User: What surface does this antibody Fv cover on its target, a DUF5678 domain-containing protein from Leptolyngbya?

Target: MNTDVQTLAKIMEEDDRWLSDHFDELIDRYPGKIVAIKNSQLVGVGDSAAEVCRPFREAGDKVMPLVVAIPSATEWDNLWI

Starting heavy and light chains: VH: DVQLQESGPGLVKPSQSLSLTCSVTGYSLSRPSYWNWIRQFPGNKLEWMGYIFSNGYTGYNPSLKNRVSITRDTSKNQFFLKLNSVTAEDTARYYCTRGQFVFEYWGQGTLVTVSA VL: DIVMTQSQKFMSTSVGDRVSITCKASQNIDTDLAWYQQKPGQSPKLLIYSADSRYTGVPDRFTGSGSGTDFTLTINNMKSEDLADYFCQQYDGLPYTFGAGTKLELK

Computed backbone of the complex, before any changes:
């Protein structure tokens, strides 16, 4: 129980780092999309959290991917003004 | 083990700016994550105001019409809310939170009253 | 904006009851829905995400159901510590939006 929690937290931490390192690339390639990241890889792209998580829920996976909304180009342009 | 604590003035005059600080312990703001401000009005209605991501990128609720800005200081492990041109309608309890899509960790909230 | 409607602001209940709180979205949000519990003087706490998934540490008497536009939070065997405000929240689109809340009260 406790060992499983520690393992899951560390895996998610590595995915969070991958996201930080690649966020500018994701903004360029997938503006306005939802992305899923697992094992330091992009594993899904879609239009909602439910969509990108569905394959993992249907597979019965115990460790869900990290799911991130990528702002649209319009949203980012306005925020920089 | 992540903890968030809001601080700032509890009383702000109309037309001035509201400024709040969220102090974070148990998680570094340098690590990739989303940090949010959410406010709760009298009558319990909740409104998501915006986020800042660890690299400094932000996203805001359009309803705030560019009055809002969220910034961070990773060396102090703090992030900040600024809301310009406040009116009595901005009176609320302000929470800082961690999360995207859903909000797992919340501060205790700080009441801000906008009154002459 | 996606409007989240909790049609009952107050619900009277008793310890041991099964209580169902409803939430309706103004458009299809698939399963991108969360539920929060807020006790007096406290911040909200996440209970359910993805419509039916319990967050860590949430007792199994709390169950979520629904998809599309109609969602339900059910509390089986209601306990006195479950007296609180309950909010739904959609995350299918920005801005994230919340229902106005449902307060559970003792009869």
């Amino acid at each position: 129980m406790n060992t499983d929690v520690q393992t899951l937290a560390k895996i998610m931490e590595e995915d969070d780092r991958w996201l930080s390192d690649h966020f500018d690339e994701l903004i360029d390639r997938y503006p306005g999309k939802i992305v899923a990241i697992k094992n330091s890889q992009l594993v899904g792209v879609g239009d909602s959290a439910a969509e990108v998580c569905r394959p993992f829920r249907e597979a019965g996976d115990k460790v869900m991917p990290l799911v991130v909304a990528i702002p649209s180009a319009t949203e980012w342009d306005n925020l920089w003004i | 083990d992540v903890q968030l604590q809001e601080s700032g003035p509890g009383l702000v005059k109309p037309s001035q700016s509201l400024s709040l600080t969220c102090s974070v312990t148990g998680y570094s703001l340098s690590r990739p994550s989303y940090w949010n401000w959410i406010r709760q009005f009298p009558g319990n209605k909740l409104e998501w105001m915006g986020y800042i991501f660890s690299n400094g990128y932000t996203g805001y609720n359009p309803s705030l019409k560019n009055r809002v800005s969220i910034t961070r200081d990773t060396s102090k492990n703090q992030f900040f809310l600024k809301l310009n041109s406040v009116t009595a309608e901005d009176t609320a309890r302000y929470y800082c939170t961690r999360g995207q899509f859903v909000f797992e960790y919340w501060g205790q909230g700080t009441l801000v009253t906008v009154s002459a | 904006d996606i409007v989240m409607t909790q049609s009952q602001k107050f619900m009277s209940t008793s310890v041991g009851d099964r209580v169902s709180i409803t939430c309706k979205a103004s458009q299809n949000i698939d399963t991108d829905l969360a539920w929060y519990q807020q006790k007096p003087g406290q911040s909200p706490k996440l209970l359910i995400y993805s419509a039916d998934s319990r967050y860590t540490g949430v007792p199994d008497r709390f169950t979520g159901s629904g998809s599309g536009t109609d969602f339900t939070l059910t509390i089986n065997n209601m306990k006195s510590e479950d007296l609180a405000d309950y909010f739904c929240q959609q995350y299918d689109g920005l801005p994230y939006t919340f229902g106005a809340g449902t307060k559970l009260e003792l009869k």

Model: The modelled site spans several helices, strands and loops, mixing hydrophobic side chains with charged ones. All structures and outcomes here are computed, so they are plausible but untested. Numbering runs sequentially along each chain, not by an antibody scheme. Binder residues are marked heavy or light, and the rest are the target's. Each variant is compared with the reference, the best design so far.

User: What happens with glycine in place of light Asp32, in CDR-L1?

Model: That swap is predicted to be harmful. Glycine removes a charge and loosens the backbone, but neither design docks convincingly, so contacts cannot explain the result.

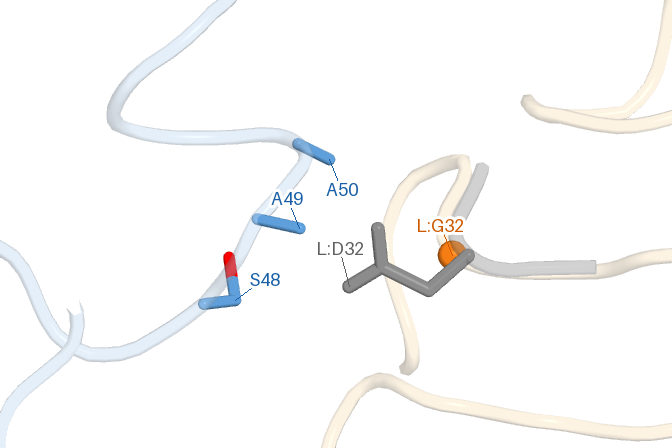
Glycine in place of light Asp32 near target Ser48, Ala49 and Ala50, with the old side chain gray, the new one orange and target residues blue. The close-ups each come from a single predicted structure, whose polar contacts are dashed; the text goes by what most predictions agree on, which may be fewer bonds.

User: And aspartate in place of heavy Pro32, in CDR-H1?

Model: The prediction is harmful again. Losing proline's ring may relax the loop, though the binder's placement is too uncertain to tell.

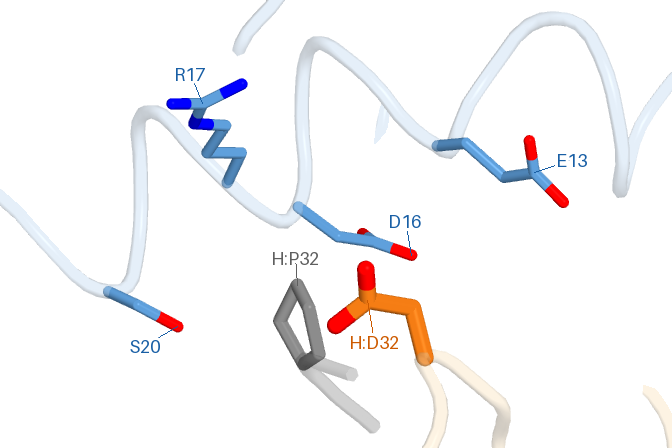
Aspartate in place of heavy Pro32, with target Glu13, Asp16, Arg17 and Ser20.

User: What about glutamine in place of heavy Pro32?

Model: It is also predicted to be harmful, still without a reliable pose. Since glutamine is neutral, charge alone seems unlikely to explain both results.

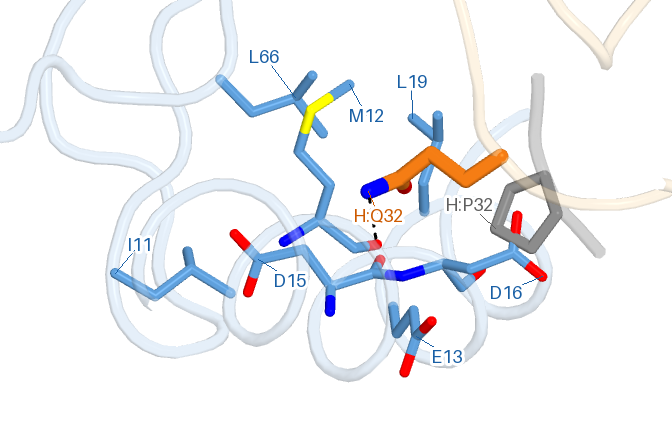
Glutamine in place of heavy Pro32, with target residues including Met12, Asp16 and Leu19.

User: Serine in place of light Asp30, in CDR-L1?

Model: This looks harmless in the predictions, with no real gain. There is no settled interface to interpret, and the starting design remains the reference.

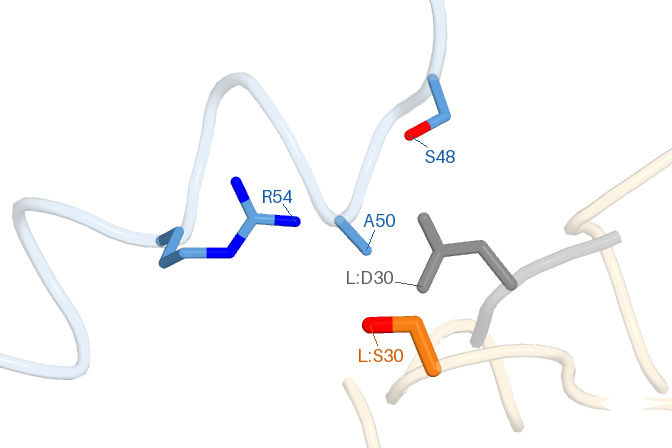
Serine in place of light Asp30, with target Ser48, Ala50 and Arg54.

User: How does proline in place of heavy Tyr57, in CDR-H2, fare?

Model: It is predicted to be very helpful. The binder now takes a confident pose, with the proline against target Pro71, Glu75 and Leu79. A compact ring may fit better than tyrosine, or may stiffen the loop, but the old pose is too uncertain for comparison. This variant becomes the reference.

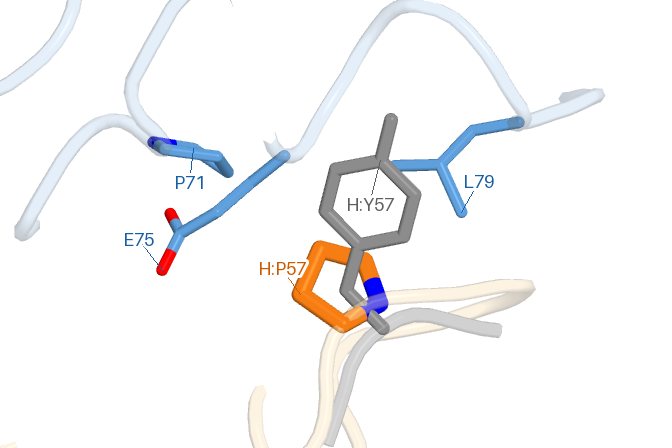
Proline in place of heavy Tyr57 by target Pro71, Glu75 and Leu79, with the old binder overlaid on the new pose.

User: What does leucine in place of light Thr56, in CDR-L2, do?

Model: The swap is predicted to be helpful and is carried forward. Threonine meets only target Val5, whereas leucine also reaches Leu8, Ala9 and Met12. A longer nonpolar side chain probably covers this greasy helix face better. Elsewhere, heavy Asn55 gains contact with target Trp76, while heavy Pro57 slips off Pro71.

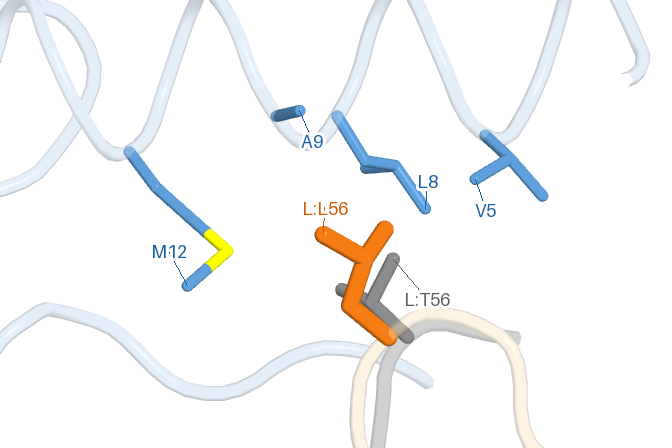
Leucine in place of light Thr56, with target Val5, Leu8, Ala9 and Met12.

User: And asparagine in place of heavy Gln100, in CDR-H3?

Model: This is predicted to be helpful and joins the reference. Both amides hydrogen-bond to the backbone of target Ala69, but the shorter one no longer rests against that residue. Heavy Tyr34 does so instead, and light Ser53 gains a bond to the backbone of target Lys62. The shorter side chain may let its neighbours settle closer.

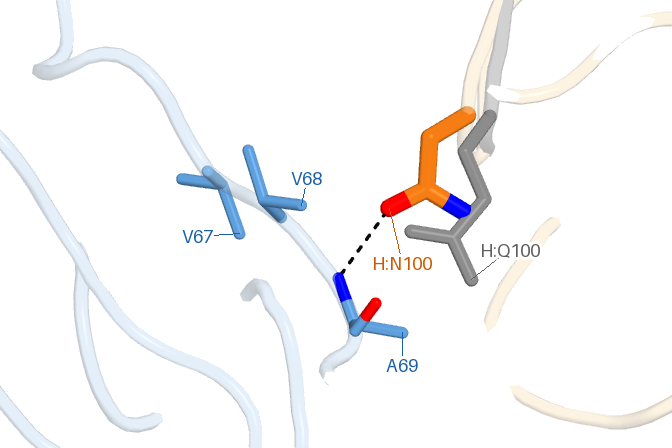
Asparagine in place of heavy Gln100, with target Val67, Val68 and Ala69.

User: Aspartate in place of light Ser53, in CDR-L2?

Model: That is predicted to be severely harmful. The bond to target Lys62 disappears, and aspartate only grazes Arg57 and Met64. Light Tyr49 also loses its bond to the Met64 backbone. Serine can donate a hydrogen bond and a charged aspartate cannot, which may outweigh any attraction to the basic residues nearby.

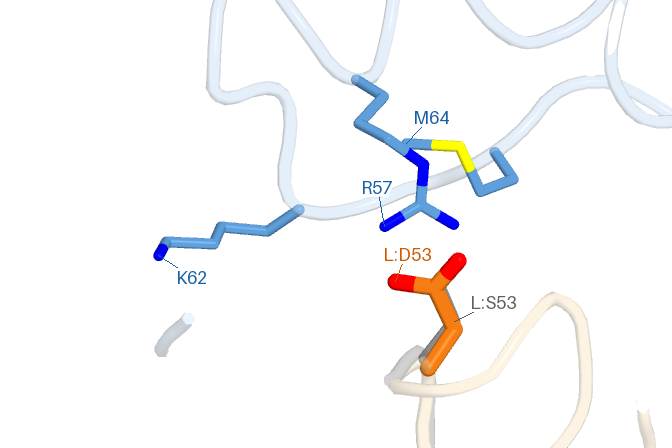
Aspartate in place of light Ser53, with target Arg57, Lys62 and Met64.

User: What about tryptophan in place of heavy Asn55, in CDR-H2?

Model: The predicted effect is harmless, leaving the reference unchanged. Tryptophan keeps asparagine's contact with target Trp76 and adds Phe23 and Asp24, while heavy Asn100 picks up Val68. Why the extra contact brings no gain is unclear.

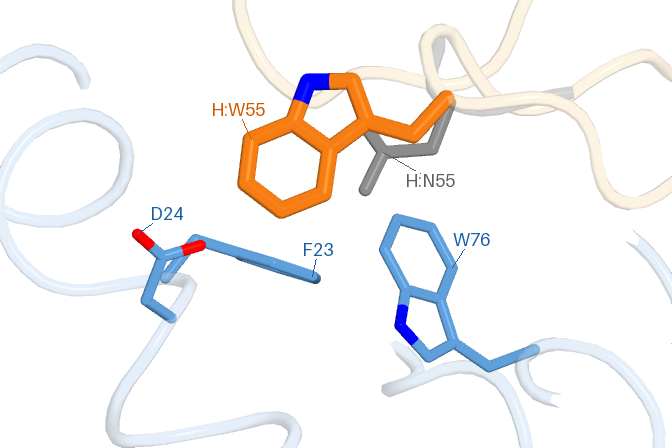
Tryptophan in place of heavy Asn55, with target Phe23, Asp24 and Trp76.

User: How about arginine in place of heavy Pro32?

Model: It is predicted to be strongly harmful. Proline nestles against target Leu19, Ser20 and Phe23. Arginine gives up Leu19 but reaches Trp76, forms a salt bridge with Asp24 and bonds to Ser20 through its own backbone. Meanwhile, heavy Arg31 loses its Ser20 bond, heavy Tyr34 stops pressing on Ala69, and heavy Asn100 shifts its backbone bond from Ala69 to Val67. With aspartate and glutamine also faring poorly, proline's compact, rigid shape seems to matter.

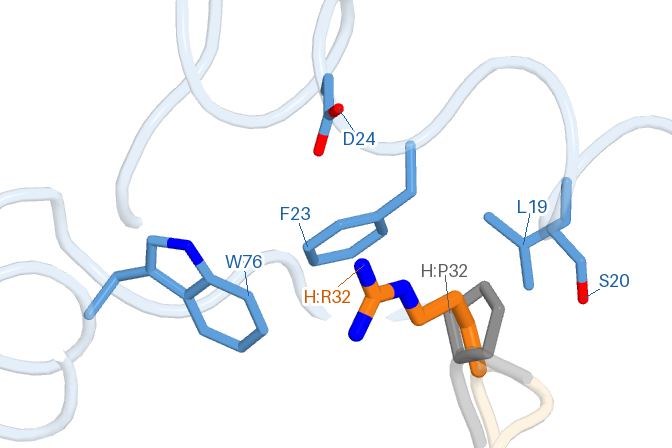
Arginine in place of heavy Pro32, with target Leu19, Ser20, Phe23, Asp24 and Trp76.

User: Lysine in place of light Thr31, in CDR-L1?

Model: The predictions mark it as harmful. Both side chains lie against target Arg57, but lysine brings a positive charge close to it, so repulsion is the likely cost.

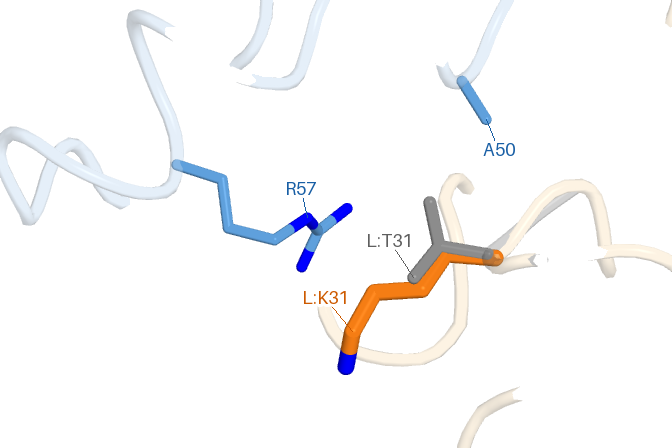
Lysine in place of light Thr31, with target Ala50 and Arg57.

User: What comes of tryptophan in place of heavy Phe101, in CDR-H3?

Model: This swap is predicted to be very harmful. Phenylalanine fits against target Ile34, Ala49, Val67, Val68 and Ala69, whereas tryptophan misses Ala49 and Val68. Heavy Asn100 moves its bond from Ala69 to Val67, and light Ser53 lets go of Lys62. The larger ring probably fits this hydrophobic patch poorly and displaces its neighbours.

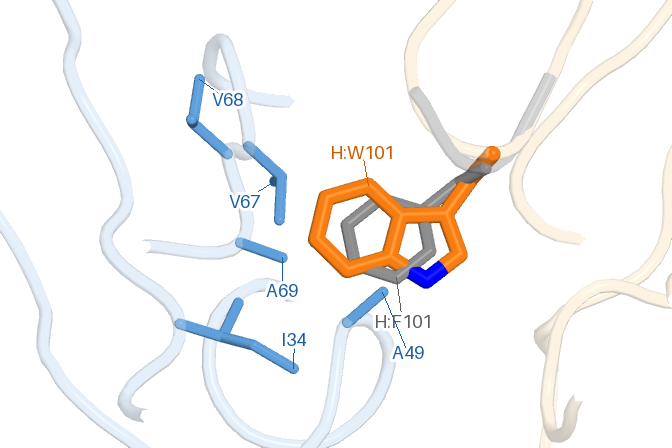
Tryptophan in place of heavy Phe101, with target Ile34, Ala49, Val67, Val68 and Ala69.

User: And valine in place of heavy Tyr34, in CDR-H1?

Model: Valine is predicted to be harmful by a wide margin. Tyrosine lies against target Ala69 and bonds to its backbone, while valine, shorter and without a hydroxyl, makes no lasting contact. Heavy Asn100, light Tyr49 and light Ser53 also lose their bonds to the target backbone, suggesting that the tyrosine steadies both chains on the target.

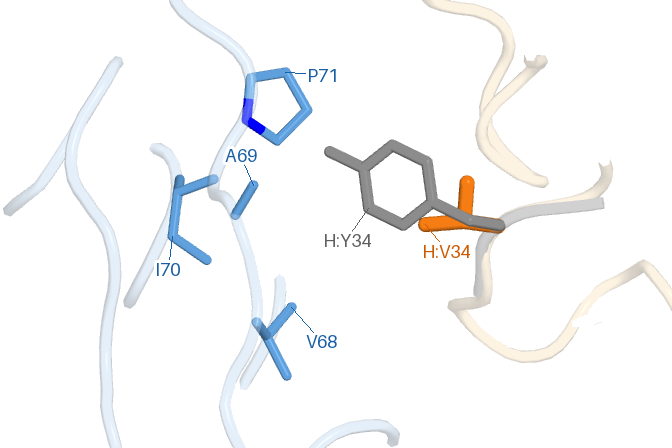
Valine in place of heavy Tyr34, with target Val68, Ala69, Ile70 and Pro71.

User: What about asparagine in place of light Asp32?

Model: It is predicted to be harmless, though no improvement, so aspartate stays. Both touch target Ala50 and hydrogen-bond to its backbone. Given the earlier glycine result, a small polar side chain seems to matter more than the charge.

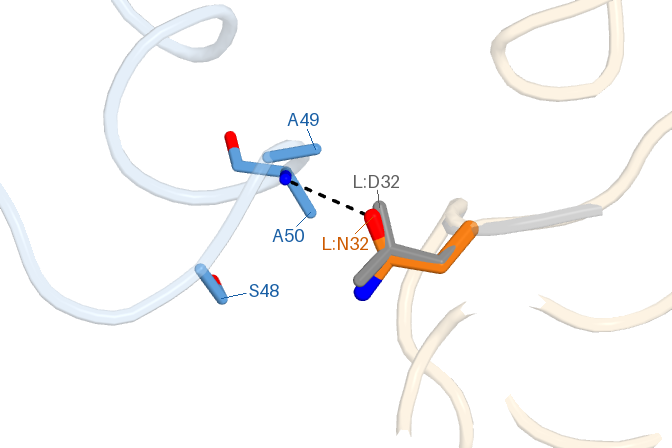
Asparagine in place of light Asp32, with target Ser48, Ala49 and Ala50.

User: Histidine in place of heavy Arg31, in CDR-H1?

Model: A harmful effect is predicted. Arginine forms a salt bridge with target Asp16 and a hydrogen bond with Ser20, despite sitting near the positive Arg17. Histidine touches and hydrogen-bonds to both Asp16 and Ser20, but loses the salt bridge, which appears to be worth more.

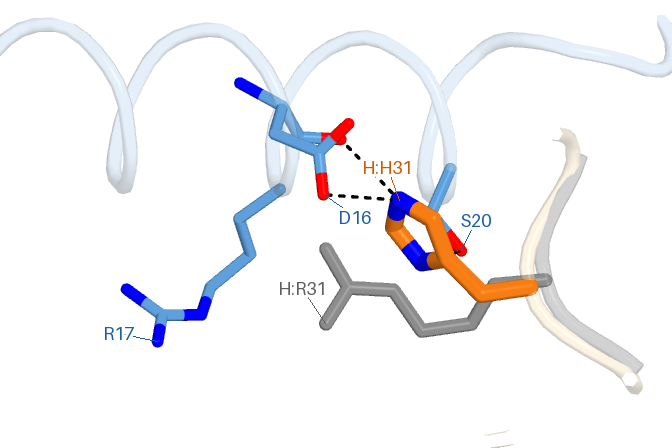
Histidine in place of heavy Arg31, with target Asp16, Arg17 and Ser20.

User: And threonine in place of light Leu56?

Model: Restoring the starting residue is predicted to be harmful. Threonine only brushes target Val5, Leu8 and Met12, where leucine covers these and Ala9. Heavy Asn100 also gains contact with Val68 but loses its Ala69 bond. This supports the idea that the helix face needs nonpolar reach.

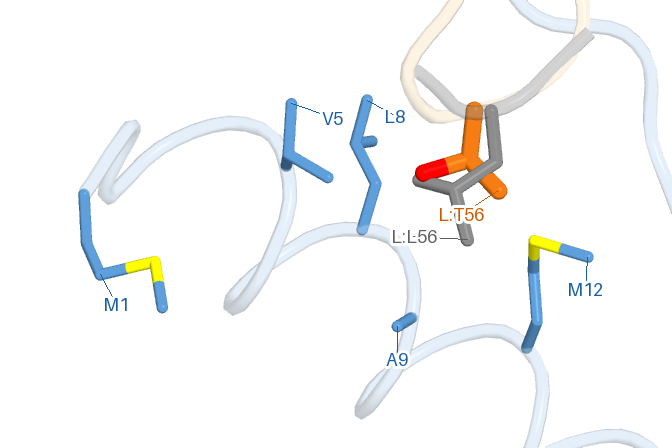
Threonine in place of light Leu56, with target Met1, Val5, Leu8, Ala9 and Met12.

User: Which design comes out best overall?

Model: The one carrying heavy Pro57, heavy Asn100 and light Leu56. It is predicted to be far better than the start and has a confidently modelled interface.

Its sequences: VH: DVQLQESGPGLVKPSQSLSLTCSVTGYSLSRPSYWNWIRQFPGNKLEWMGYIFSNGPTGYNPSLKNRVSITRDTSKNQFFLKLNSVTAEDTARYYCTRGNFVFEYWGQGTLVTVSA VL: DIVMTQSQKFMSTSVGDRVSITCKASQNIDTDLAWYQQKPGQSPKLLIYSADSRYLGVPDRFTGSGSGTDFTLTINNMKSEDLADYFCQQYDGLPYTFGAGTKLELK

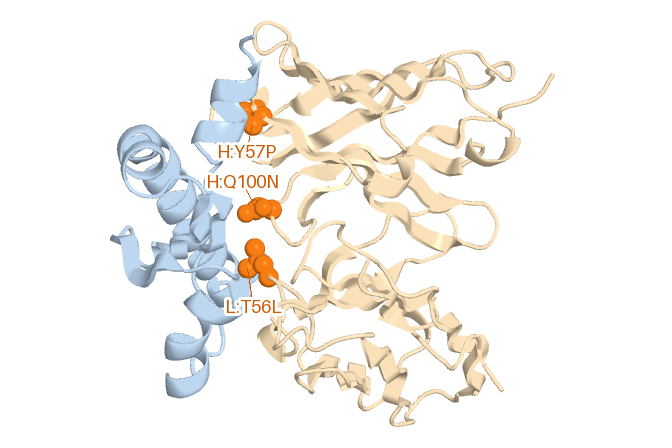
The whole final complex, with the target pale blue, the binder pale orange and side chains that differ from the start as orange spheres.

User: So what does this target want from a binder?

Model: The predictions favor nonpolar side chains sized to each patch: heavy Phe101 on the strands around target Ile34 and Val67, light Leu56 along the helix from Val5 to Met12, heavy Pro32 against Leu19 and Phe23, and heavy Pro57 by Pro71 and Glu75.

They also favor hydrogen bonds to the target's backbone: heavy Tyr34 and Asn100 to Ala69, light Ser53 to Lys62, light Tyr49 to Met64, and aspartate or asparagine at light 32 to Ala50. Modelled salt bridges join heavy Arg31 and Arg98 to target Asp16, light Asp52 to Arg57, and light Asp30 to Arg54, though of these only Arg31 is varied in a confident pose. Heavy 55 accepts either asparagine or tryptophan.

The predictions argue against a larger ring at heavy 101, a short side chain at heavy 34, polar replacements for heavy Pro32, aspartate at light 53 and a positive charge beside target Arg57. All the most damaging swaps disturb bonds to the target's backbone, so preserving that network looks more valuable than adding contacts.